Target, a DinB-like domain-containing protein from Micromonosporaceae: MPLRDQPAQEPFESRDLELGAALGAWSEAQTLFQLELLGPLDAPGMDPTWLLRVVGHVLQAELVLFYGPHVDVSAFRSTRPEDGLYVGGETDITPSRLTEMLDELAAVEEGDAMPNWLCPAPDY

Starting minibinder: QNFIILISKFLGLDIVKLLSSKKISKKKFDYLKKKFKKIYPLERTLVVIAETEEEKEEVIKELLKN

Co-folded model of the target and the binder:
């Protein structure tokens, strides 16, 4: 029996499980990328975290899914290295929104422009 | 410690990421950007592009300080 009770965030815990399942389902259905799905990543003091790495002919990207839930995405266009790194993310996502974001990455691999939520990383 | 360091490669460069449950503080980011030129903050991730093995090792050391 787990030693730790779930807090009053039970709807978010259920959504976190659904988000992990959505990543898995998308990954199993995907044929455009070589991919690696890791998770949940186990580190002391961190909420559950998943990493999806996709590698295509056009796009290479890593998506990190955090509890809460948040996604952070970093991407490169392998065919346009001069673009540099693209970054983006979104908070409070749903499984349907996560799937939509992932499908937009697949659309880039098929020739679409980068989605609006992936922007060239700023110079600092 | 409540972070993970991940390393991947793209076009021969090492991409070093710090994954954290908390947003990286502005003070810590300002310090790191003085040391590393290709450093990019996301909401819960800090991404550093290291061009040499020596830079990669230095990035990891600096990220581990907190």
């Amino acid at each position: 029996m787990p030693l730790r009770d779930q807090p009053a965030q039970e709807p978010f815990e259920s959504r976190d499980l659904e988000l992990g399942a959505a990543l898995g389902a998308w990954s199993e259905a995907q044929t455009l990328f070589q991919l690696e799905l890791l998770g949940p990543l186990d580190a002391p003091g961190m909420d559950p975290t998943w990493l999806l790495r996709v590698v295509g002919h056009v796009l290479q990207a890593e998506l990190v899914l955090f509890y809460g839930p948040h996604v952070d995405v970093s991407a490169f266009r392998s065919t346009r290295p001069e673009d540099g790194l693209y970054v983006g993310g979104e908070t409070d996502i749903t499984p349907s929104r996560l799937t939509e974001m992932l499908d937009e990455l697949a659309a880039v691999e098929e020739g679409d422009a980068m989605p609006n939520w992936l922007c060239p990383a700023p110079d600092y | 410690q409540n972070f993970i360091i991940l390393i991947s490669k793209f076009l021969g460069l090492d991409i070093v990421k710090l994954l954290s449950s908390k947003k990286i503080s502005k003070k810590k980011f300002d310090y790191l950007k003085k040391k590393f030129k290709k450093i990019y903050p996301l909401e819960r991730t800090l991404v550093v592009i290291a061009e040499t093995e020596e830079e990669k090792e230095e990035v990891i050391k600096e990220l581990l300080k907190n």

All structures, and every verdict on whether a swap strengthened, weakened or preserved binding, were computed rather than measured.

Round 1. The Asn2→Pro + Leu42→Ile variant, set against the starting design, was a stronger predicted binder. In the binder's N-terminal loop, Pro2 kept asparagine's contact with target Gly45 and also reached Met46. In another loop, Ile42 lay against target Asp72 and Val87, as leucine had. Proline's rigid, nonpolar ring may have suited the methionine, but neither swap was tested alone. This became the working design.

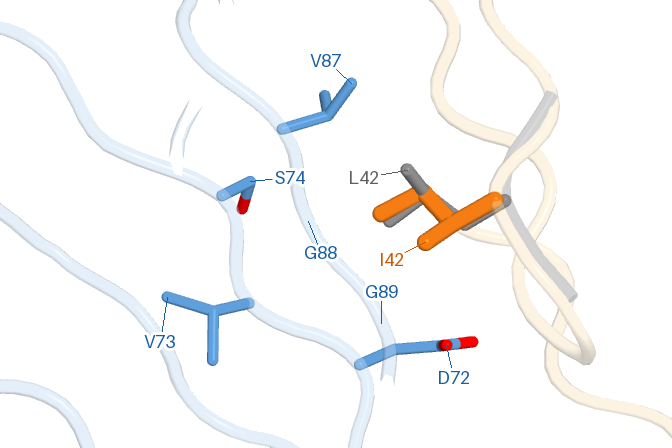
Leu42→Ile near target Asp72 and Val87, with the old side chain gray, the new one orange and target residues blue. Here and below, any dashes link polar atoms that lie close in one sampled model; the text counts only contacts that most of the models share.

Round 2. As a variant of the working design, Leu11→Tyr + Tyr40→Leu + Ile42→Gln + Val47→Phe was predicted to bind far more weakly. Tyr11 met target Phe76 and Pro81 and made a backbone hydrogen bond to Gln60. Gln42 added hydrogen bonds to the target backbone at Val73 and Gly88, and Phe47 extended to target Val87. However, Leu40 traded target Leu85 for Pro122, and binder Ile15 left target Phe76. The new contacts may not have repaid the disturbed hydrophobic packing. The swaps were dropped.

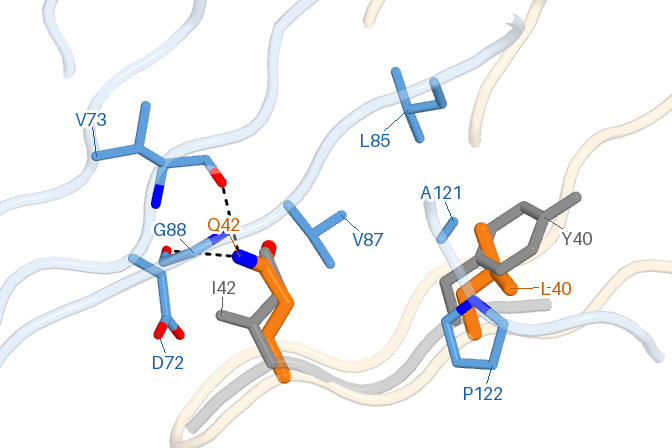
Ile42→Gln and Tyr40→Leu with target Asp72, Val73, Leu85, Val87, Gly88, Ala121 and Pro122.

Round 3. Leu6→Ser stabilized the modelled complex. Leucine, in the binder's first strand, had rested on target Leu41 and Leu51, whereas serine only grazed Leu51 and Glu62. Elsewhere, binder Phe10 gained target Pro81, and binder Pro41 gained target Tyr124. Giving up hydrophobic contact usually carries a cost, so the smaller side chain may have let the whole binder seat better. Ser6 joined the working design.

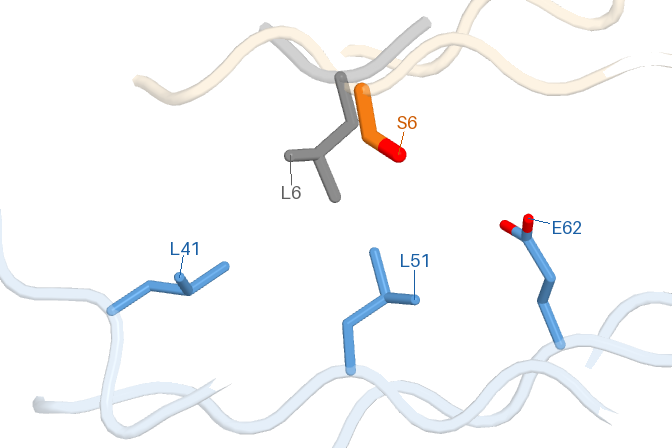
Leu6→Ser beside target Leu41, Leu51 and Glu62.

Round 4 examined Pro2→Ala + Phe3→Ile + Pro41→Leu + Ile42→Ala. Predicted binding was greatly diminished. Ala2 lost target Pro44, which proline reached in the working design, while position 3 remained marginal. Leu41 let go of target Tyr124, and Ala42 lost target Val87 and only brushed Asp72. The backbone hydrogen bond from binder Glu43 to target Asp72 also disappeared. Removing both prolines and shortening Ile42 probably loosened separate parts of the interface together. Nothing was kept.

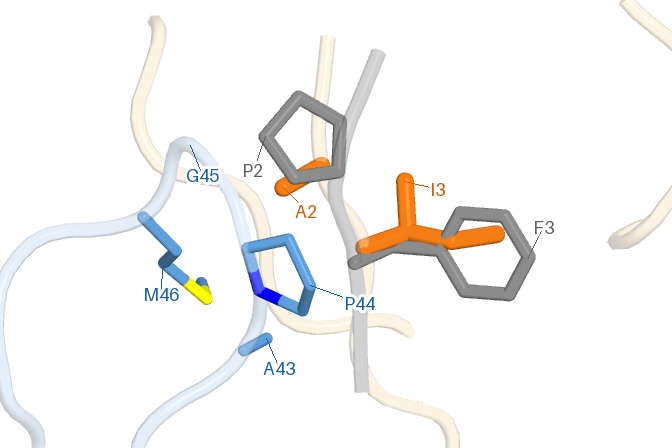
Pro2→Ala and Phe3→Ile along target Ala43, Pro44, Gly45 and Met46.

Round 5. Glu43→Asp was classed as neutral for predicted affinity. The loop glutamate had leaned on target His70 and bonded to Asp72 through its backbone. Aspartate hydrogen-bonded to His70, but its negative charge sat close to that of Asp72. The attraction and repulsion may have roughly cancelled, and the working design kept Glu43.

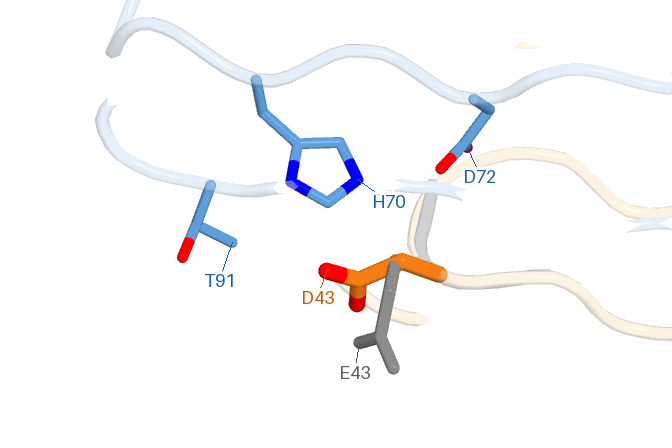
Glu43→Asp with target His70, Asp72 and Thr91.

Round 6. The computed effect of Leu19→Phe on binding was neutral. From the binder's second strand, phenylalanine covered target Val64 and Phe66, as leucine had, and also reached Leu51. This hydrophobic patch apparently had room for a ring but offered little reward for it. Leu19 stayed.

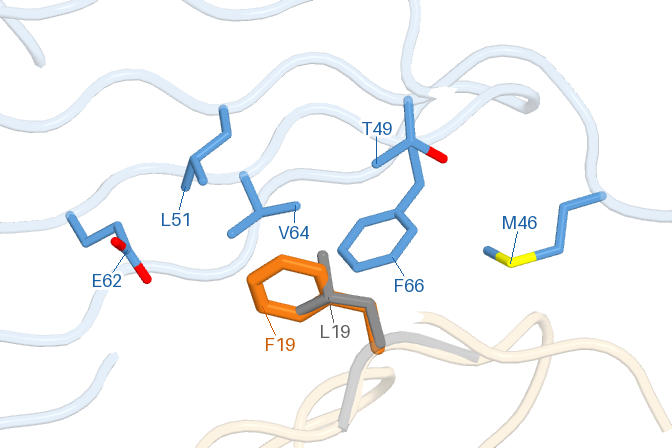
Leu19→Phe among target Leu51, Val64 and Phe66.

Round 7. The Ser20→Met variant was predicted to bind about as well as the working design. Both side chains, in the second strand, only skimmed target Met46 and Phe66. The longer, greasier methionine seemed to find nothing to bury itself against, and it was not adopted.

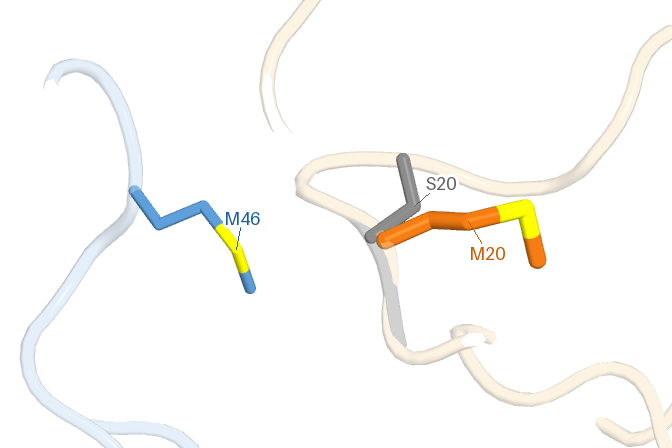
Ser20→Met near target Met46.

Round 8. Leu19→Pro + Glu43→Asp made a far weaker predicted binder than the working design. The variant could not be placed reliably on the target, so its contacts were unknown. Asp43 had been neutral alone, which pointed to Pro19. Proline lacks the backbone NH used in strand pairing, and it probably distorted the strand that presented leucine to target Val64 and Phe66. Both swaps were discarded.

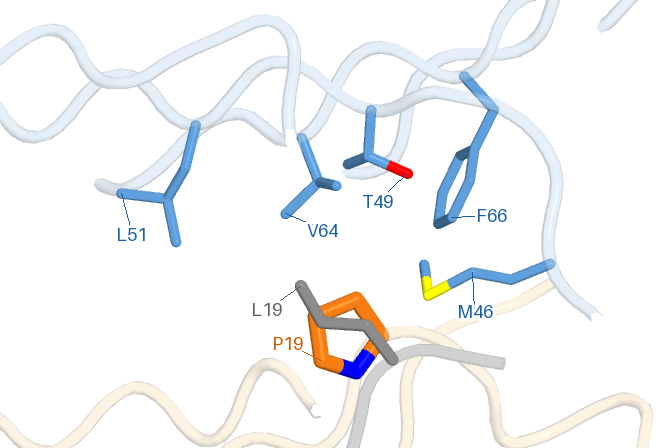
Leu19→Pro with target Leu51, Val64 and Phe66.

Round 9. Leu19→Val destabilized the modelled complex. Valine still touched target Phe66 but lost Val64. The end of the binder's first strand also shifted: Phe10 left target Ser78 and Pro81 for Ala61 and Glu62, and the backbone hydrogen bond to target Gln60 passed from binder Lys9 to Leu11. With phenylalanine tolerated and valine penalized, position 19 seemed to need at least leucine's reach. Leucine was retained.

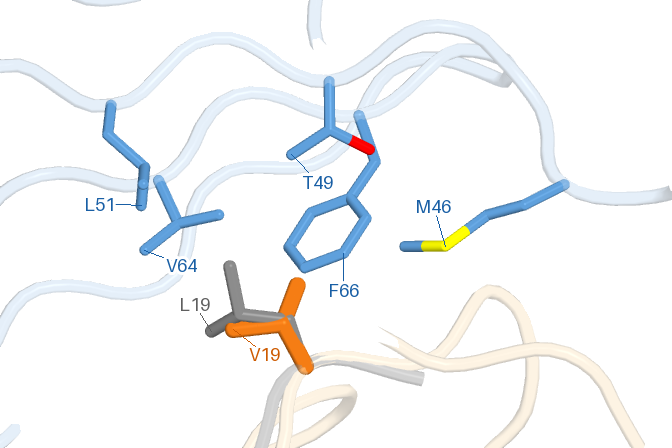
Leu19→Val facing target Val64 and Phe66.

Round 10 examined Pro2→Glu + Ile15→Val + Lys17→Leu + Tyr40→Phe. Predicted binding fell sharply, and no dependable binding arrangement emerged. In the working design, Pro2 had lain along target Pro44 to Met46, Ile15 against target Phe76, and Tyr40 against target Leu85 and Ala121. Lys17 had formed a salt bridge with target Glu62 and a hydrogen bond with Ser74. With all of these altered at once, no single swap could be blamed, and none was carried forward.

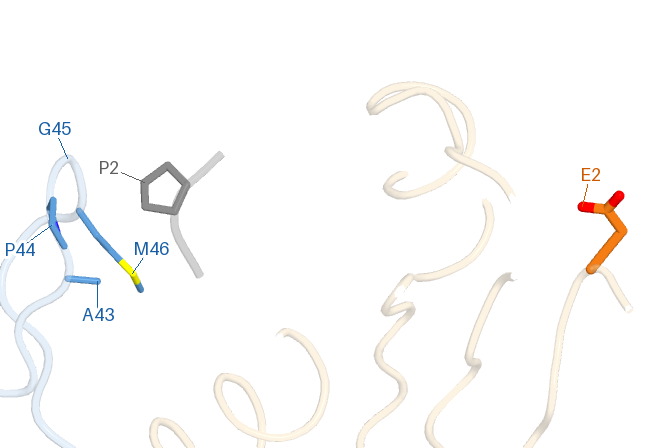
Pro2→Glu beside target Ala43 to Met46, with the variant laid onto the working design's pose.

Round 11. Pro41→Val + Ile42→Met was classed as reducing predicted affinity. Met42 kept target Asp72 and Val87 and added Val73, but Val41 lost proline's contact with target Tyr124. Binder Glu43 lost its backbone bond to target Asp72, and binder Val47 came off target Leu85, although binder Ile7 gained a backbone bond to target Arg53. The Tyr124 and Asp72 losses echoed round 4, suggesting that Pro41 and Ile42 together shaped this loop for the target. Both stayed.

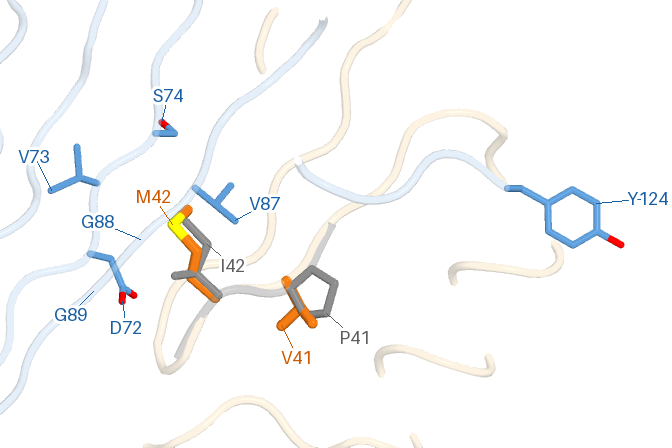
Ile42→Met and Pro41→Val with target Asp72, Val73, Val87 and Tyr124.

Round 12. The computed effect of Ser6→Ile + Leu19→Val + Tyr40→Glu + Arg44→Leu was strongly unfavorable. Ile6 restored firm contact with target Leu51, and Val19 this time touched both target Val64 and Phe66. Leu44 preserved arginine's contacts with target Phe66, His70 and Asp72. Glu40 lost target Leu85 and brought a charge against nonpolar Val87, Ala121 and Pro122, a plausible penalty. Binder Lys9 and Phe10 also lost their holds as in round 9. Since Val19 had already hurt alone, the cost was probably shared. The set was rejected.

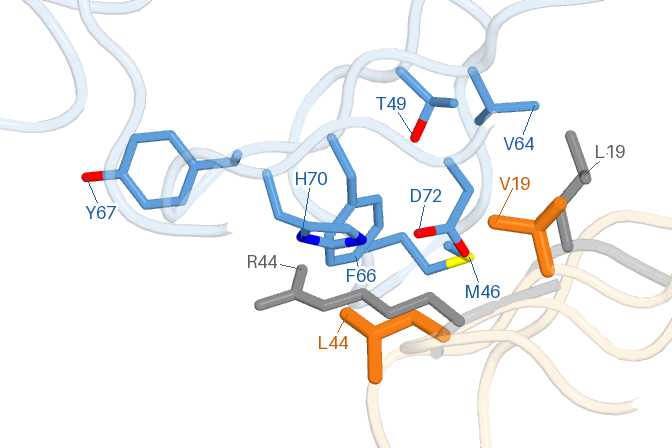
Arg44→Leu and Leu19→Val with target Val64, Phe66, His70 and Asp72.

Round 13. The Pro2→Ile + Phe3→Leu variant, set against the working design, was a weaker predicted binder. Ile2 sat on target Ala43 and Pro44, leaving the Gly45 and Met46 that proline had covered. Leu3 lost even phenylalanine's faint contacts. A new hydrogen bond from binder Ser6 to target Glu62 apparently did not compensate. Hydrophobicity alone seemed insufficient at position 2, and the working design stood.

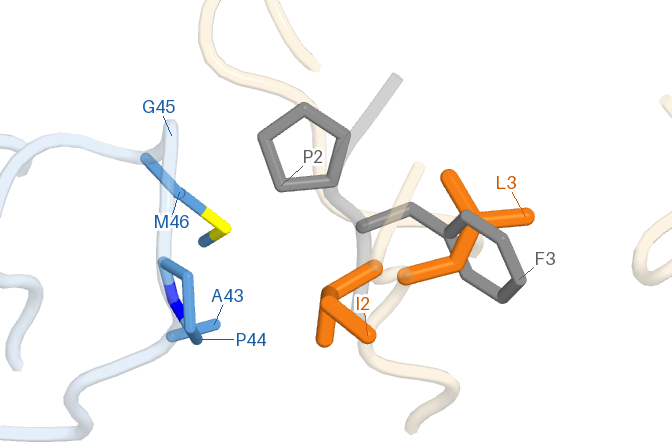
Pro2→Ile and Phe3→Leu along target Ala43 to Met46.

Round 14. As a variant of the working design, Ile4→Glu + Lys17→Glu was expected to bind more weakly. Glu4, in the first strand, lost target Ala43 and set a charge against hydrophobic Leu41 and Met46. Glu17 gave up lysine's bonds to target Glu62 and Ser74 and placed a like charge beside Glu62. Binder Leu19 also lost target Phe66. Either acid could have been responsible, and neither was kept.

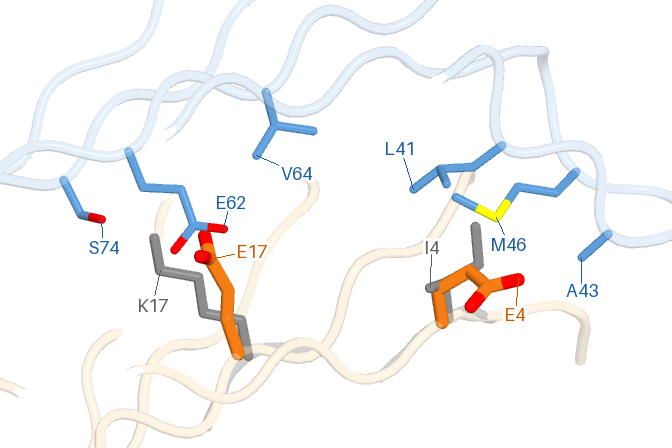
Ile4→Glu and Lys17→Glu with target Leu41, Ala43, Met46, Glu62 and Ser74.

Round 15. Pro2→Val greatly destabilized the modelled complex. Where proline had lain along target Pro44, Gly45 and Met46, valine made only glancing contact with Met46. Farther along the binder, Lys9 again lost its bond to target Gln60, and Phe10 left target Ser78 and Pro81. This lone swap showed that position 2 mattered, perhaps because proline's constrained backbone helped align the strand that followed. Pro2 remained.

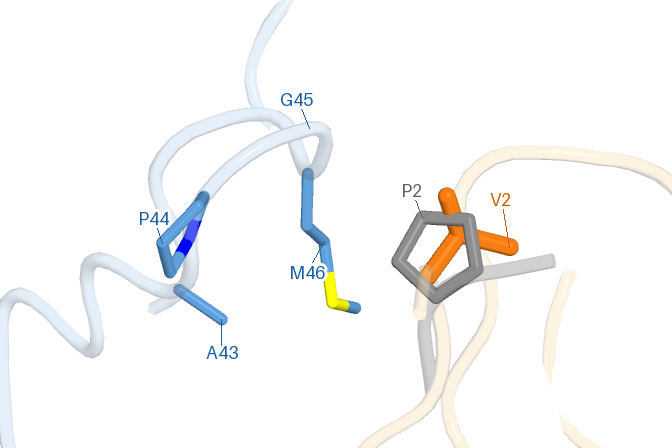
Pro2→Val next to target Pro44, Gly45 and Met46.

Round 16 examined Leu11→Ala + Lys33→Ile + Ile42→Leu + Ile49→Val. Predicted binding was much diminished. Ala11 lost target Pro81, instead touching Phe76 and bonding to Gln60 through its backbone. Ile33, in the binder's helix, lost lysine's contact with target Tyr124, and Val49 fell short of target Phe76. Leu42 kept the same partners as isoleucine. Binder Lys9 and Phe10 slipped once more. Trimming the side chains around target Phe76 and Pro81 may have contributed, and the swaps were dropped.

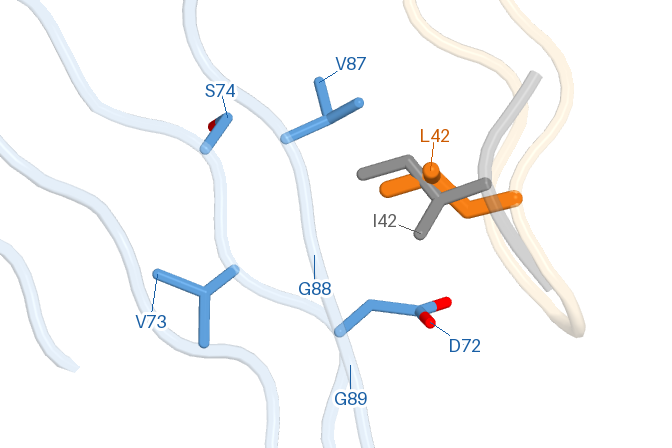
Ile42→Leu with target Asp72, Val73 and Val87.

Round 17. Val16→Ile + Lys17→Leu + Glu43→Asp + Asn66→Gln was classed as enhancing predicted affinity. Binder positions 16 and 66 made no lasting contact with the target before or after. Asp43 kept glutamate's contact with target His70 and its backbone bond to Asp72. Leu17 still lay against target Glu62 but gave up the salt bridge and the hydrogen bond to Ser74. The contacts did not explain the gain, and no swap could be credited individually. The salt bridge was evidently dispensable here, so Leu17 was unlikely to have been the sole cause of the loss in round 10. All four swaps entered the working design.

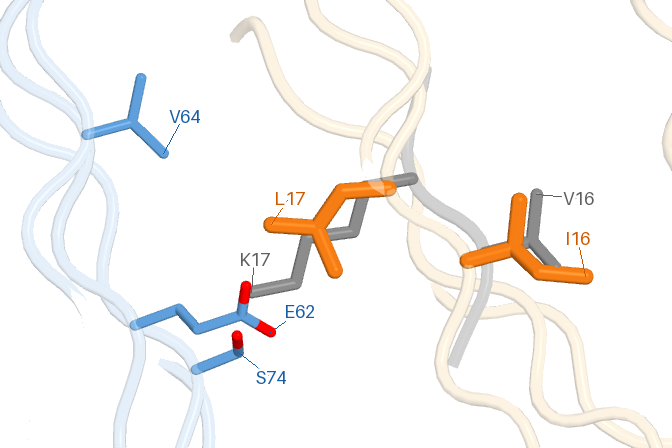
Lys17→Leu and Val16→Ile near target Glu62, Val64 and Ser74.

The round 17 design was the best overall, with a confidently modelled interface and far stronger predicted binding than the start. It carried Asn2→Pro + Leu6→Ser + Val16→Ile + Lys17→Leu + Leu42→Ile + Glu43→Asp + Asn66→Gln.

Final sequence: QPFIISISKFLGLDIILLLSSKKISKKKFDYLKKKFKKIYPIDRTLVVIAETEEEKEEVIKELLKQ

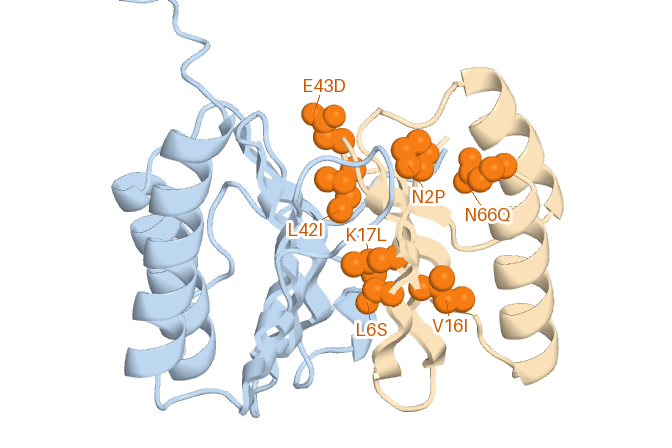
The final complex, with the target pale blue, the binder pale orange and side chains that differ from the start as orange spheres.

The predictions favored a binder that spread hydrophobic side chains across the target's strands and loops. Its first strand did best with proline just ahead of it at position 2, against target Gly45 and Met46, and a small residue at 6, where serine ended up hydrogen-bonded to target Arg53. Position 19 needed leucine or phenylalanine over target Val64 and Phe66. The best design also kept Ile4 on target Leu41 and Met46; Phe10, Ile15 and Ile49 around target Phe76; Leu11 on target Pro81; Tyr40 and Val47 on target Leu85; Ile42 on target Val87; and Phe29, Lys33 and Pro41 on target Tyr124. Support for these came from modelled contacts and, for some, combined swaps.

Polar anchoring ran from binder Ser8 to target Glu62, from the binder's Lys9 backbone to target Gln60, and from the backbone of binder residues 43 to 45 to target Asp72. Position 43 accepted either acid, and 17 did not require a positive charge. The predictions argued against replacing Pro2, putting valine or proline at 19 and, less certainly, replacing Pro41 or placing acids at 4, 17 or 40. Extra bulk at 19 or 20 earned nothing, and variants that pulled binder Phe10 away from target Ser78 consistently fared worse.